# Design review: a minibinder against Xenopus uS7m

The starting design is a 68-residue helical minibinder that lays its first helix across Xenopus laevis uS7m, a protein of the small mitochondrial ribosomal subunit. Nothing here has been assayed; the structures and all effects on binding are model predictions.

Target sequence: SPQYLDPETDKQVYSRPLEELSEQERTERELKIVRPIKAAPSNVTSSVFSDPTISKFTNMMMKGGNKNLSRSIMNQTLEQIKRTQLEKYYKAPEEERASIECNPYTIFHQALHNCQPIIGLTSILRGGKSYQVPTPLKENRRRFLAMKWLITECRDNKHRRTLMYEKLSQALLDAYQMQGEVVKKKHELHKMAEANRAFAHFRWW

Starting binder sequence: GLYQYLYLNLQFALYKLEMKEIEGTSSIETIERLRREVREVIRKVKRGEISVRELEREVRRLEREVYA

In silico complex, binder last:
């Protein structure tokens, strides 16, 4: 069970705009004497991390146990996605606006789905030779690989002056559109798996 | 054995359908129908509800349409 949720965090809070929560936080600050418990910023940020997939992704980004940094990067990434998509939404003609997704959670989950490989490769030693043999991937492994690829792609230093949340937001937006380096990596894996299709029975015979 | 190989071929079919969708070489209705059919056979494999002979027949049928 993840520790990133306050016990009082209501999962329904995820569906509410941040502006409503901000007003609640202001009200609680003004009523400190009457209300001993403040509506904390952690309540807003904790609701983001009650999503198990986002929590898993955030934990995978963690370096050296620095949970606060990884959570900050994740929050900044989602906010950047929202900002980018809202700009696109308001610039678009009215008939195109319905097709523009602005919810960063929806974008994150779809992008992650788009990055998930279906077929992997495993090394099988047969007759002294090593063969890359295609194998089906289980759901947890597929999701893990997609997350790993997104994180490592953003950490490779193509653009040293770009901050992690900027790289990750762009990588997720690219993947949402079935583009970008991670989706390309998925397709390259599948092409290699297809090229090795004849070796598949080494694993099961 | 053959059963596991046929199951893997269903995964390759899903990959091919994704590529056809990206390339725009088949109608969306056709791609969605075939995707549902492939996933239904996968479900039967996972539940143990399909024999190797029946699986071979279904995989061959689906491959003819997917790779057409």

At the binder's N-terminal end, Gly1, Gln4 and Tyr5 meet the target around Trp204 and Trp205. Further along, binder Tyr7, Leu8, Gln11 and Phe12 cover a surface that includes target Ile118, Ile119, Pro134 and Pro136. Binder Tyr15, Glu18, Met19 and Ile22 continue toward target His190, Lys186, His187 and Met178. Target Arg197 is held by binder Asn9 and, from the third helix, Glu63.

Each variant is built on the current lead, initially the starting design, and compared with it. Swaps carry forward only when a variant takes the lead.

## 1. E63D

E63D is predicted to impair binding. Binder Glu63 forms a salt bridge with target Arg197, whereas Asp63 hardly reaches it. The charge is the same, so the likely cause is a side chain one methylene too short.

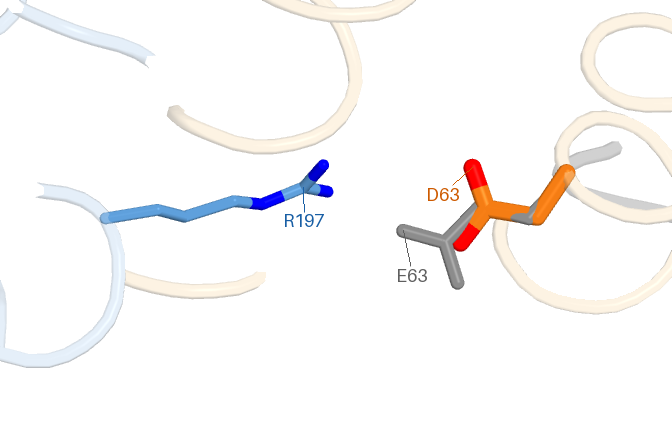
E63D beside target Arg197, with the old side chain in gray, the new one in orange and the target in blue. Here and below, any dashes link polar atoms that lie close in one sampled model; the discussion ignores those that don't recur across predictions.

## 2. Q4Y

Q4Y is expected to reduce affinity. Binder Gln4 rests against target Trp204, while Tyr4 instead meets target Pro136 and hydrogen-bonds to Arg203. Binder Gln11 also loses target Pro136, and binder Ile22 loses target Met178. The new contacts apparently do not repay those given up.

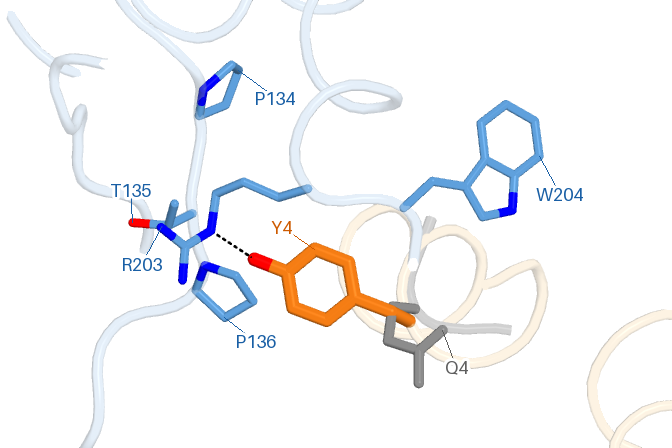
Q4Y with target Pro136, Arg203 and Trp204.

## 3. Y7F, F12V and M19Y

Together, Y7F, F12V and M19Y are predicted to impair binding severely. In the current lead, Tyr7 touches target Pro136, Met19 touches target His187, and Phe12 sits among target Ile119, Pro134, Ala193, Glu194 and Arg197. The variant cannot be placed reliably on the target. Shrinking Phe12 is a plausible cause, but the swaps are not separated.

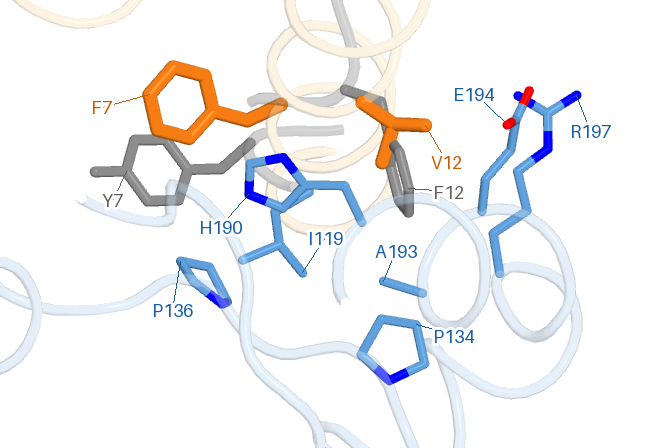
F12V and Y7F with target Ile119, Pro134, Pro136 and Arg197.

## 4. Y5R

Y5R leaves predicted binding about the same and is not kept. Binder Tyr5 lies against target Ala200 and Trp205, while Arg5 only grazes target His201 and Trp204. Elsewhere, binder Leu14 replaces Gln11 on target Ile118, and binder Tyr15 gains target Glu194, which may offset the loss of the ring.

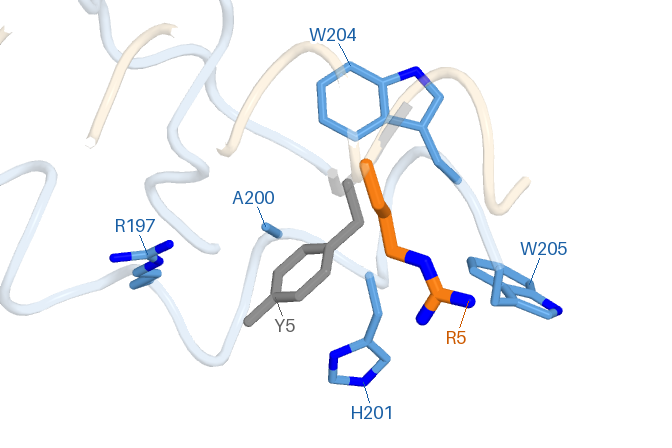
Y5R with target Ala200, His201, Trp204 and Trp205.

## 5. L2S, Q4R and F12L

Combining L2S, Q4R and F12L is expected to reduce affinity sharply. Binder Leu2 originally just brushes target Trp205, whereas Gln4 leans on target Trp204 and Phe12 fills the middle of the interface. No dependable binding mode emerges, so contacts cannot show which swap is responsible.

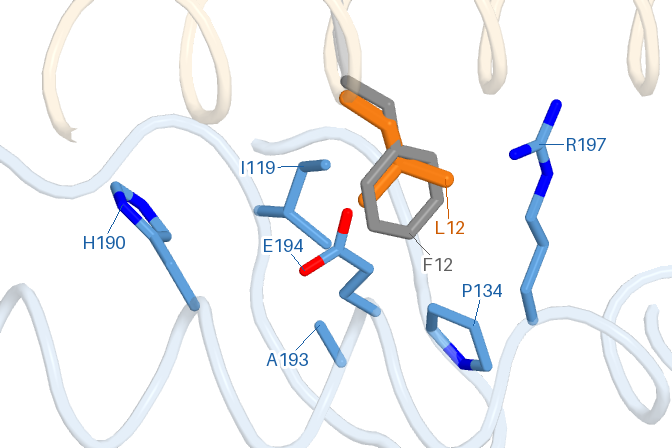
F12L with target Ile119, Pro134, Ala193 and Arg197.

## 6. L8A

L8A alone is predicted to impair binding greatly. Binder Leu8 nestles between target Pro134, Thr135, Pro136 and Trp204, and with alanine the binder has no well-defined placement. A methyl group probably leaves too much of this largely nonpolar hollow empty.

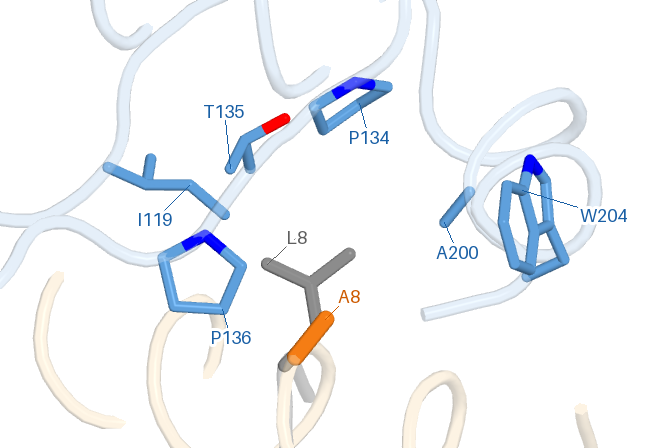
L8A with target Pro134, Thr135, Pro136 and Trp204.

## 7. F12I

A large reduction in affinity is expected from F12I. Binder Ile12 keeps target Ile119, Glu194 and Arg197 but loses Pro134 and Ala193. A new salt bridge from binder Lys16 to target Glu194 does not compensate. Being hydrophobic seems insufficient here without the reach of the flat ring.

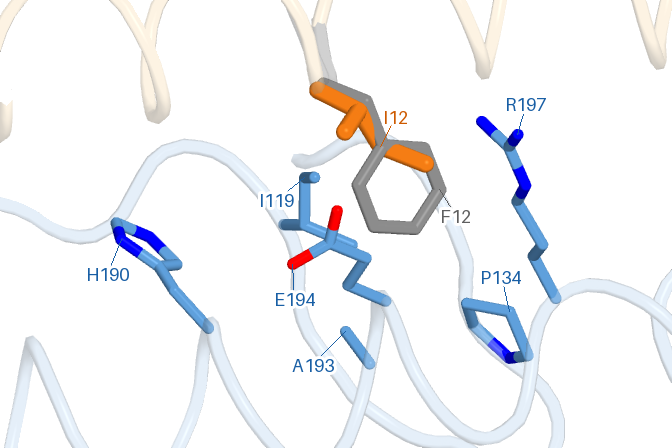
F12I among target Ile119, Pro134, Ala193, Glu194 and Arg197.

## 8. E18Y

The E18Y swap is predicted to impair binding. Binder Tyr18 stays against target Met178 but trades the salt bridge with target Lys186 for packing and a hydrogen bond with His187. Binder Gln11 and Ile22 lose packing too. The charge pair may be worth more, or the bulky ring may shift the helix.

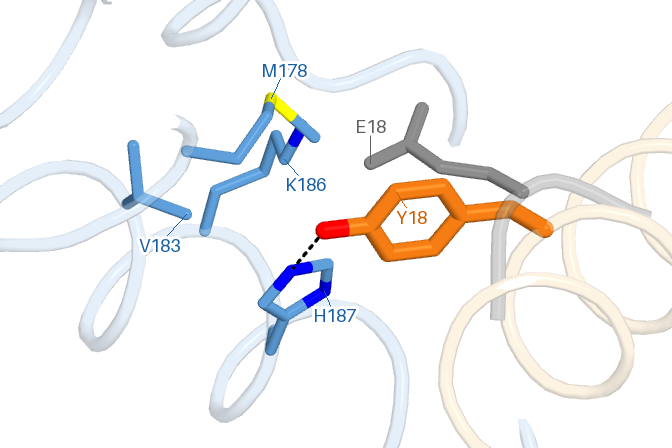
E18Y with target Met178, Lys186 and His187.

## 9. L8K

L8K is expected to reduce affinity drastically. As with alanine, the model finds no convincing complex. Lysine has ample length, but it would presumably bring a poorly solvated charge to the spot where binder Leu8 meets the target's prolines and Trp204.

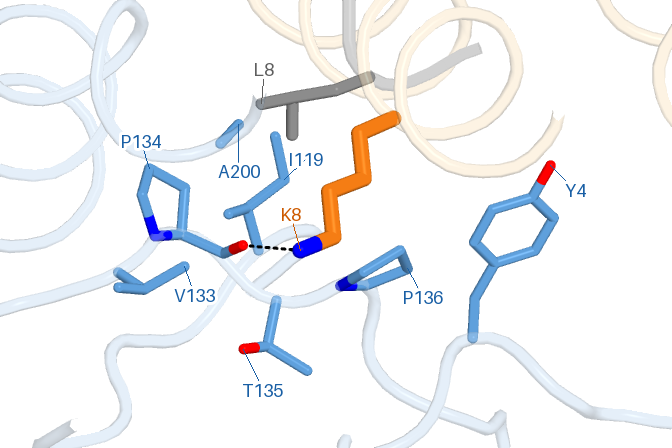
L8K with target Ile119, Pro134, Thr135 and Pro136.

## 10. G1D, M19R and R43E

The variant carrying G1D, M19R and R43E is predicted to impair binding. Binder Gly1 makes a backbone hydrogen bond with target Trp204, which Asp1 only skims. Binder Arg19 touches target His187 as methionine does, and position 43, on the second helix, makes no lasting contact either way. Binder Gln11 also slips off target Ile118 and Pro136. These losses could explain the result, though no single swap can be blamed.

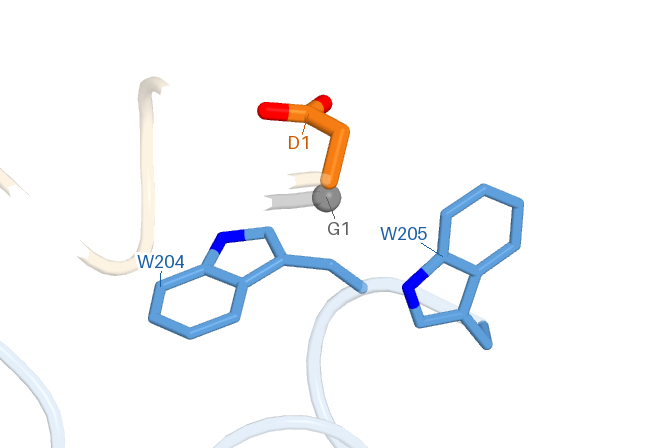
G1D beside target Trp204 and Trp205.

## 11. Q4Y, Y5W and E18Y

With Q4Y, Y5W and E18Y, affinity is expected to fall steeply. The swaps enlarge binder residues facing target Trp204, Trp205 and Lys186, and the resulting complex is too uncertain to interpret. Q4Y and E18Y are each unfavorable alone, so their costs may add up; the share of Y5W is unknown.

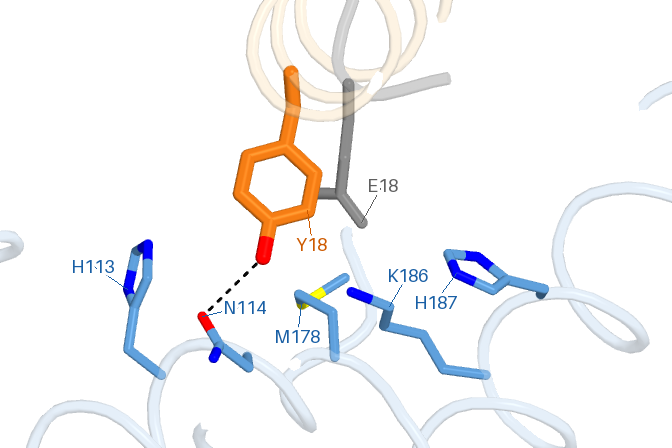
E18Y near target Met178, Lys186 and His187.

## 12. Q11L

Q11L is predicted to improve binding greatly, and this variant becomes the current lead. Binder Leu11 touches the same target residues as glutamine: Ile118, Ile119 and Pro136. All are nonpolar, so leucine probably covers them without the cost of burying an amide. Neighboring binder residues also settle in, with Leu8 gaining target Ile119, Leu14 target Ile118, and Tyr15 target Glu194.

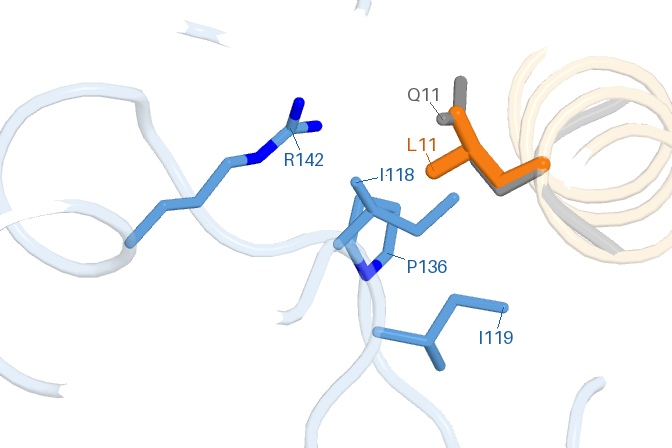
Q11L with target Ile118, Ile119 and Pro136, the old binder overlaid on the new pose.

## 13. Q4I, N9Y and E40H

Added to the Leu11 lead, Q4I, N9Y and E40H are expected to reduce affinity strongly. Binder position 4 lets go of target Trp204, and Tyr9 lacks the hydrogen bond that Asn9 makes to target Arg197. Position 40, on the binder's second helix, has no stable contact before or after. Binder Tyr5 and Leu8 also lose packing, suggesting that this end of the helix loosens, although binder Lys16 gains a salt bridge with target Glu194.

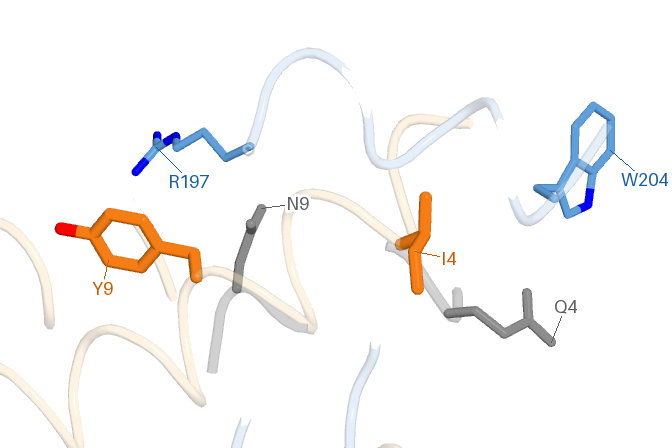
N9Y and Q4I with target Arg197 and Trp204.

## 14. F12L

On its own, F12L is predicted to impair binding severely. Like isoleucine, binder Leu12 misses target Pro134 and Ala193. The hydrogen bond from binder Tyr67 to target Arg197 also disappears. This supports the inference that the site needs the span of phenylalanine.

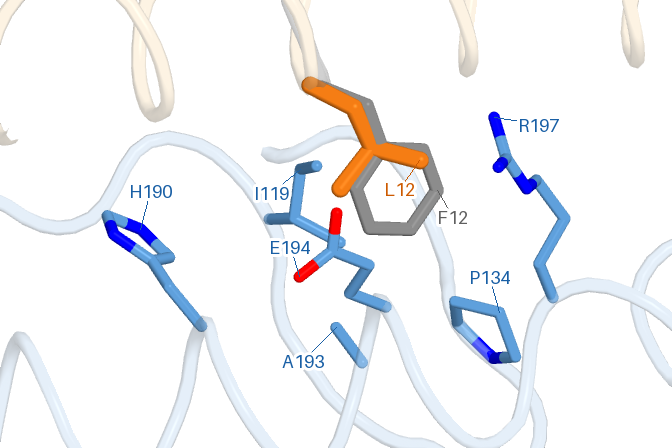
F12L among target Ile119, Pro134, Ala193, Glu194 and Arg197.

## 15. F12Y, K46Q and E63N

F12Y, K46Q and E63N together are expected to reduce affinity by a wide margin. Binder Tyr12 hydrogen-bonds to the backbone of target Ala193 but loses Pro134. Target Arg197 loses both its salt bridge with binder position 63 and its hydrogen bond with binder Tyr67, and binder Tyr5 leaves target Trp204. Binder position 46 has no persistent contact in either form. The added hydroxyl and the missing charge may both contribute.

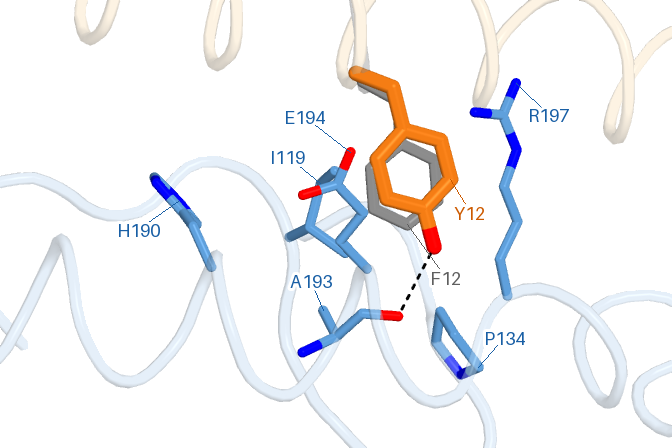
F12Y with target Pro134, Ala193 and Arg197.

## 16. Q4E, Y15V and M19R

Q4E, Y15V and M19R together are expected to enhance affinity, and all three join Q11L in the current lead. Binder Glu4 stays against target Trp204, while Val15 keeps target His190 and Glu194 and adds Ile118. Binder position 19 moves from target His187 to a salt bridge with Glu194. That bridge is absent in variant 10, which also carries M19R, so the smaller Val15 may make room for it. The gain cannot be assigned to one swap.

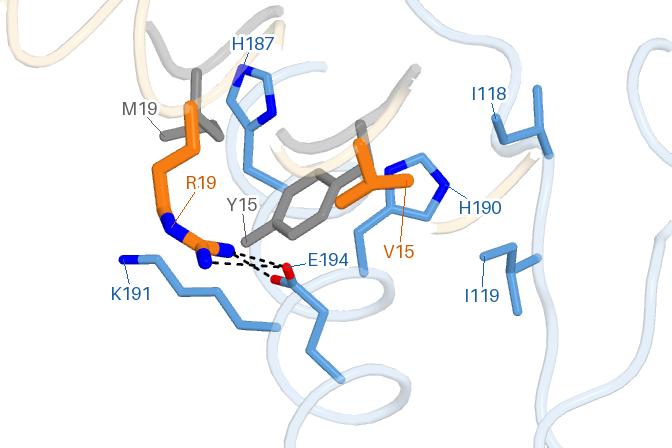
Y15V and M19R with target Ile118, His187, His190 and Glu194.

## 17. G1N

Predicted binding is essentially unchanged by G1N, and the current lead stands. Binder Gly1 now makes only glancing contact with target Trp204, as does Asn1, so there seems little to gain or lose.

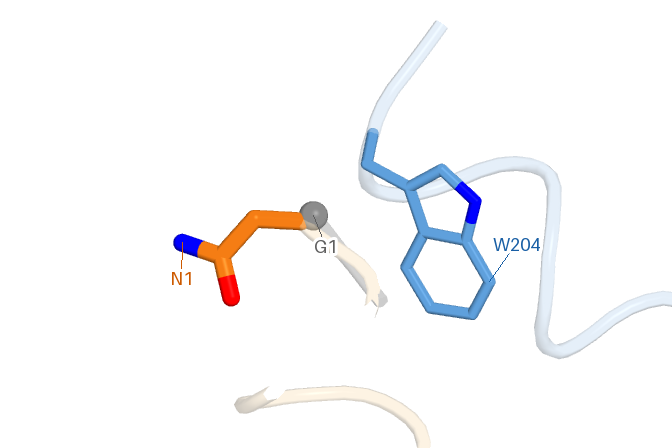
G1N beside target Trp204.

## 18. Y7I, L11Y and I22N

The combination of Y7I, L11Y and I22N is predicted to impair binding. Binder Ile7 gives up target Pro136, while Tyr11 keeps the same partners as leucine. Binder position 22 goes from resting on target His187 to hydrogen-bonding with it and touching Met178. Binder Leu8 loses target Ile119, Glu18 loses target His187, and Val15 exchanges target Glu194 for Ile119. Either the lost ring at position 7 or the added bulk at 11 could be responsible.

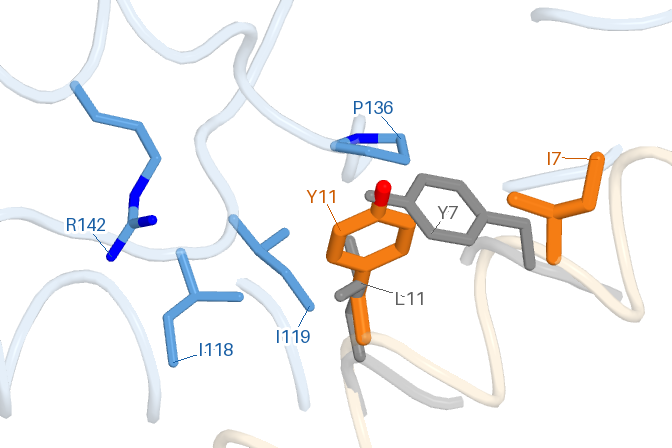
L11Y and Y7I with target Ile118, Ile119, Pro136 and Arg142.

## The final design

The best design is variant 16, carrying Q4E, Q11L, Y15V and M19R, which together are predicted to improve binding greatly over the start. Its interface is modelled with confidence and also includes a salt bridge from binder Lys46 to target Glu139.

Final binder sequence: GLYEYLYLNLLFALVKLERKEIEGTSSIETIERLRREVREVIRKVKRGEISVRELEREVRRLEREVYA

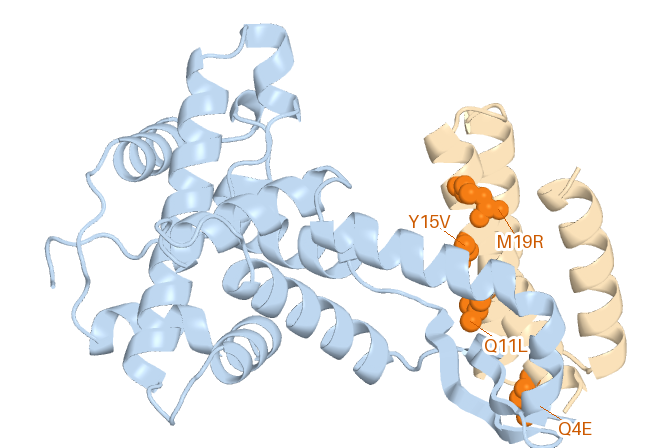
The final complex, with the target in pale blue, the binder in pale orange and the side chains that differ from the start as orange spheres.

## What this target wants from a binder

The predictions favor a helix that presents Leu8, Leu11 and Phe12 to the target's nonpolar patch of Ile118, Ile119, Pro134 and Pro136. Leucine in place of glutamine at binder position 11 is the clearest single gain. The results argue against a tiny or positively charged residue at position 8, and against aliphatic replacements for Phe12.

Around that core, they favor charged side chains long enough to reach their partners: binder Glu63 for target Arg197 and binder Glu18 for target Lys186. Binder Arg19, paired with target Glu194, is favored as part of a set with Val15 and Glu4. Binder position 4 does best with glutamine or glutamate against target Trp204, while positions 1 and 5 tolerate some change. Tyrosine at 4 or 18 is best avoided, since in these models its new hydrogen bond comes at the expense of existing contacts.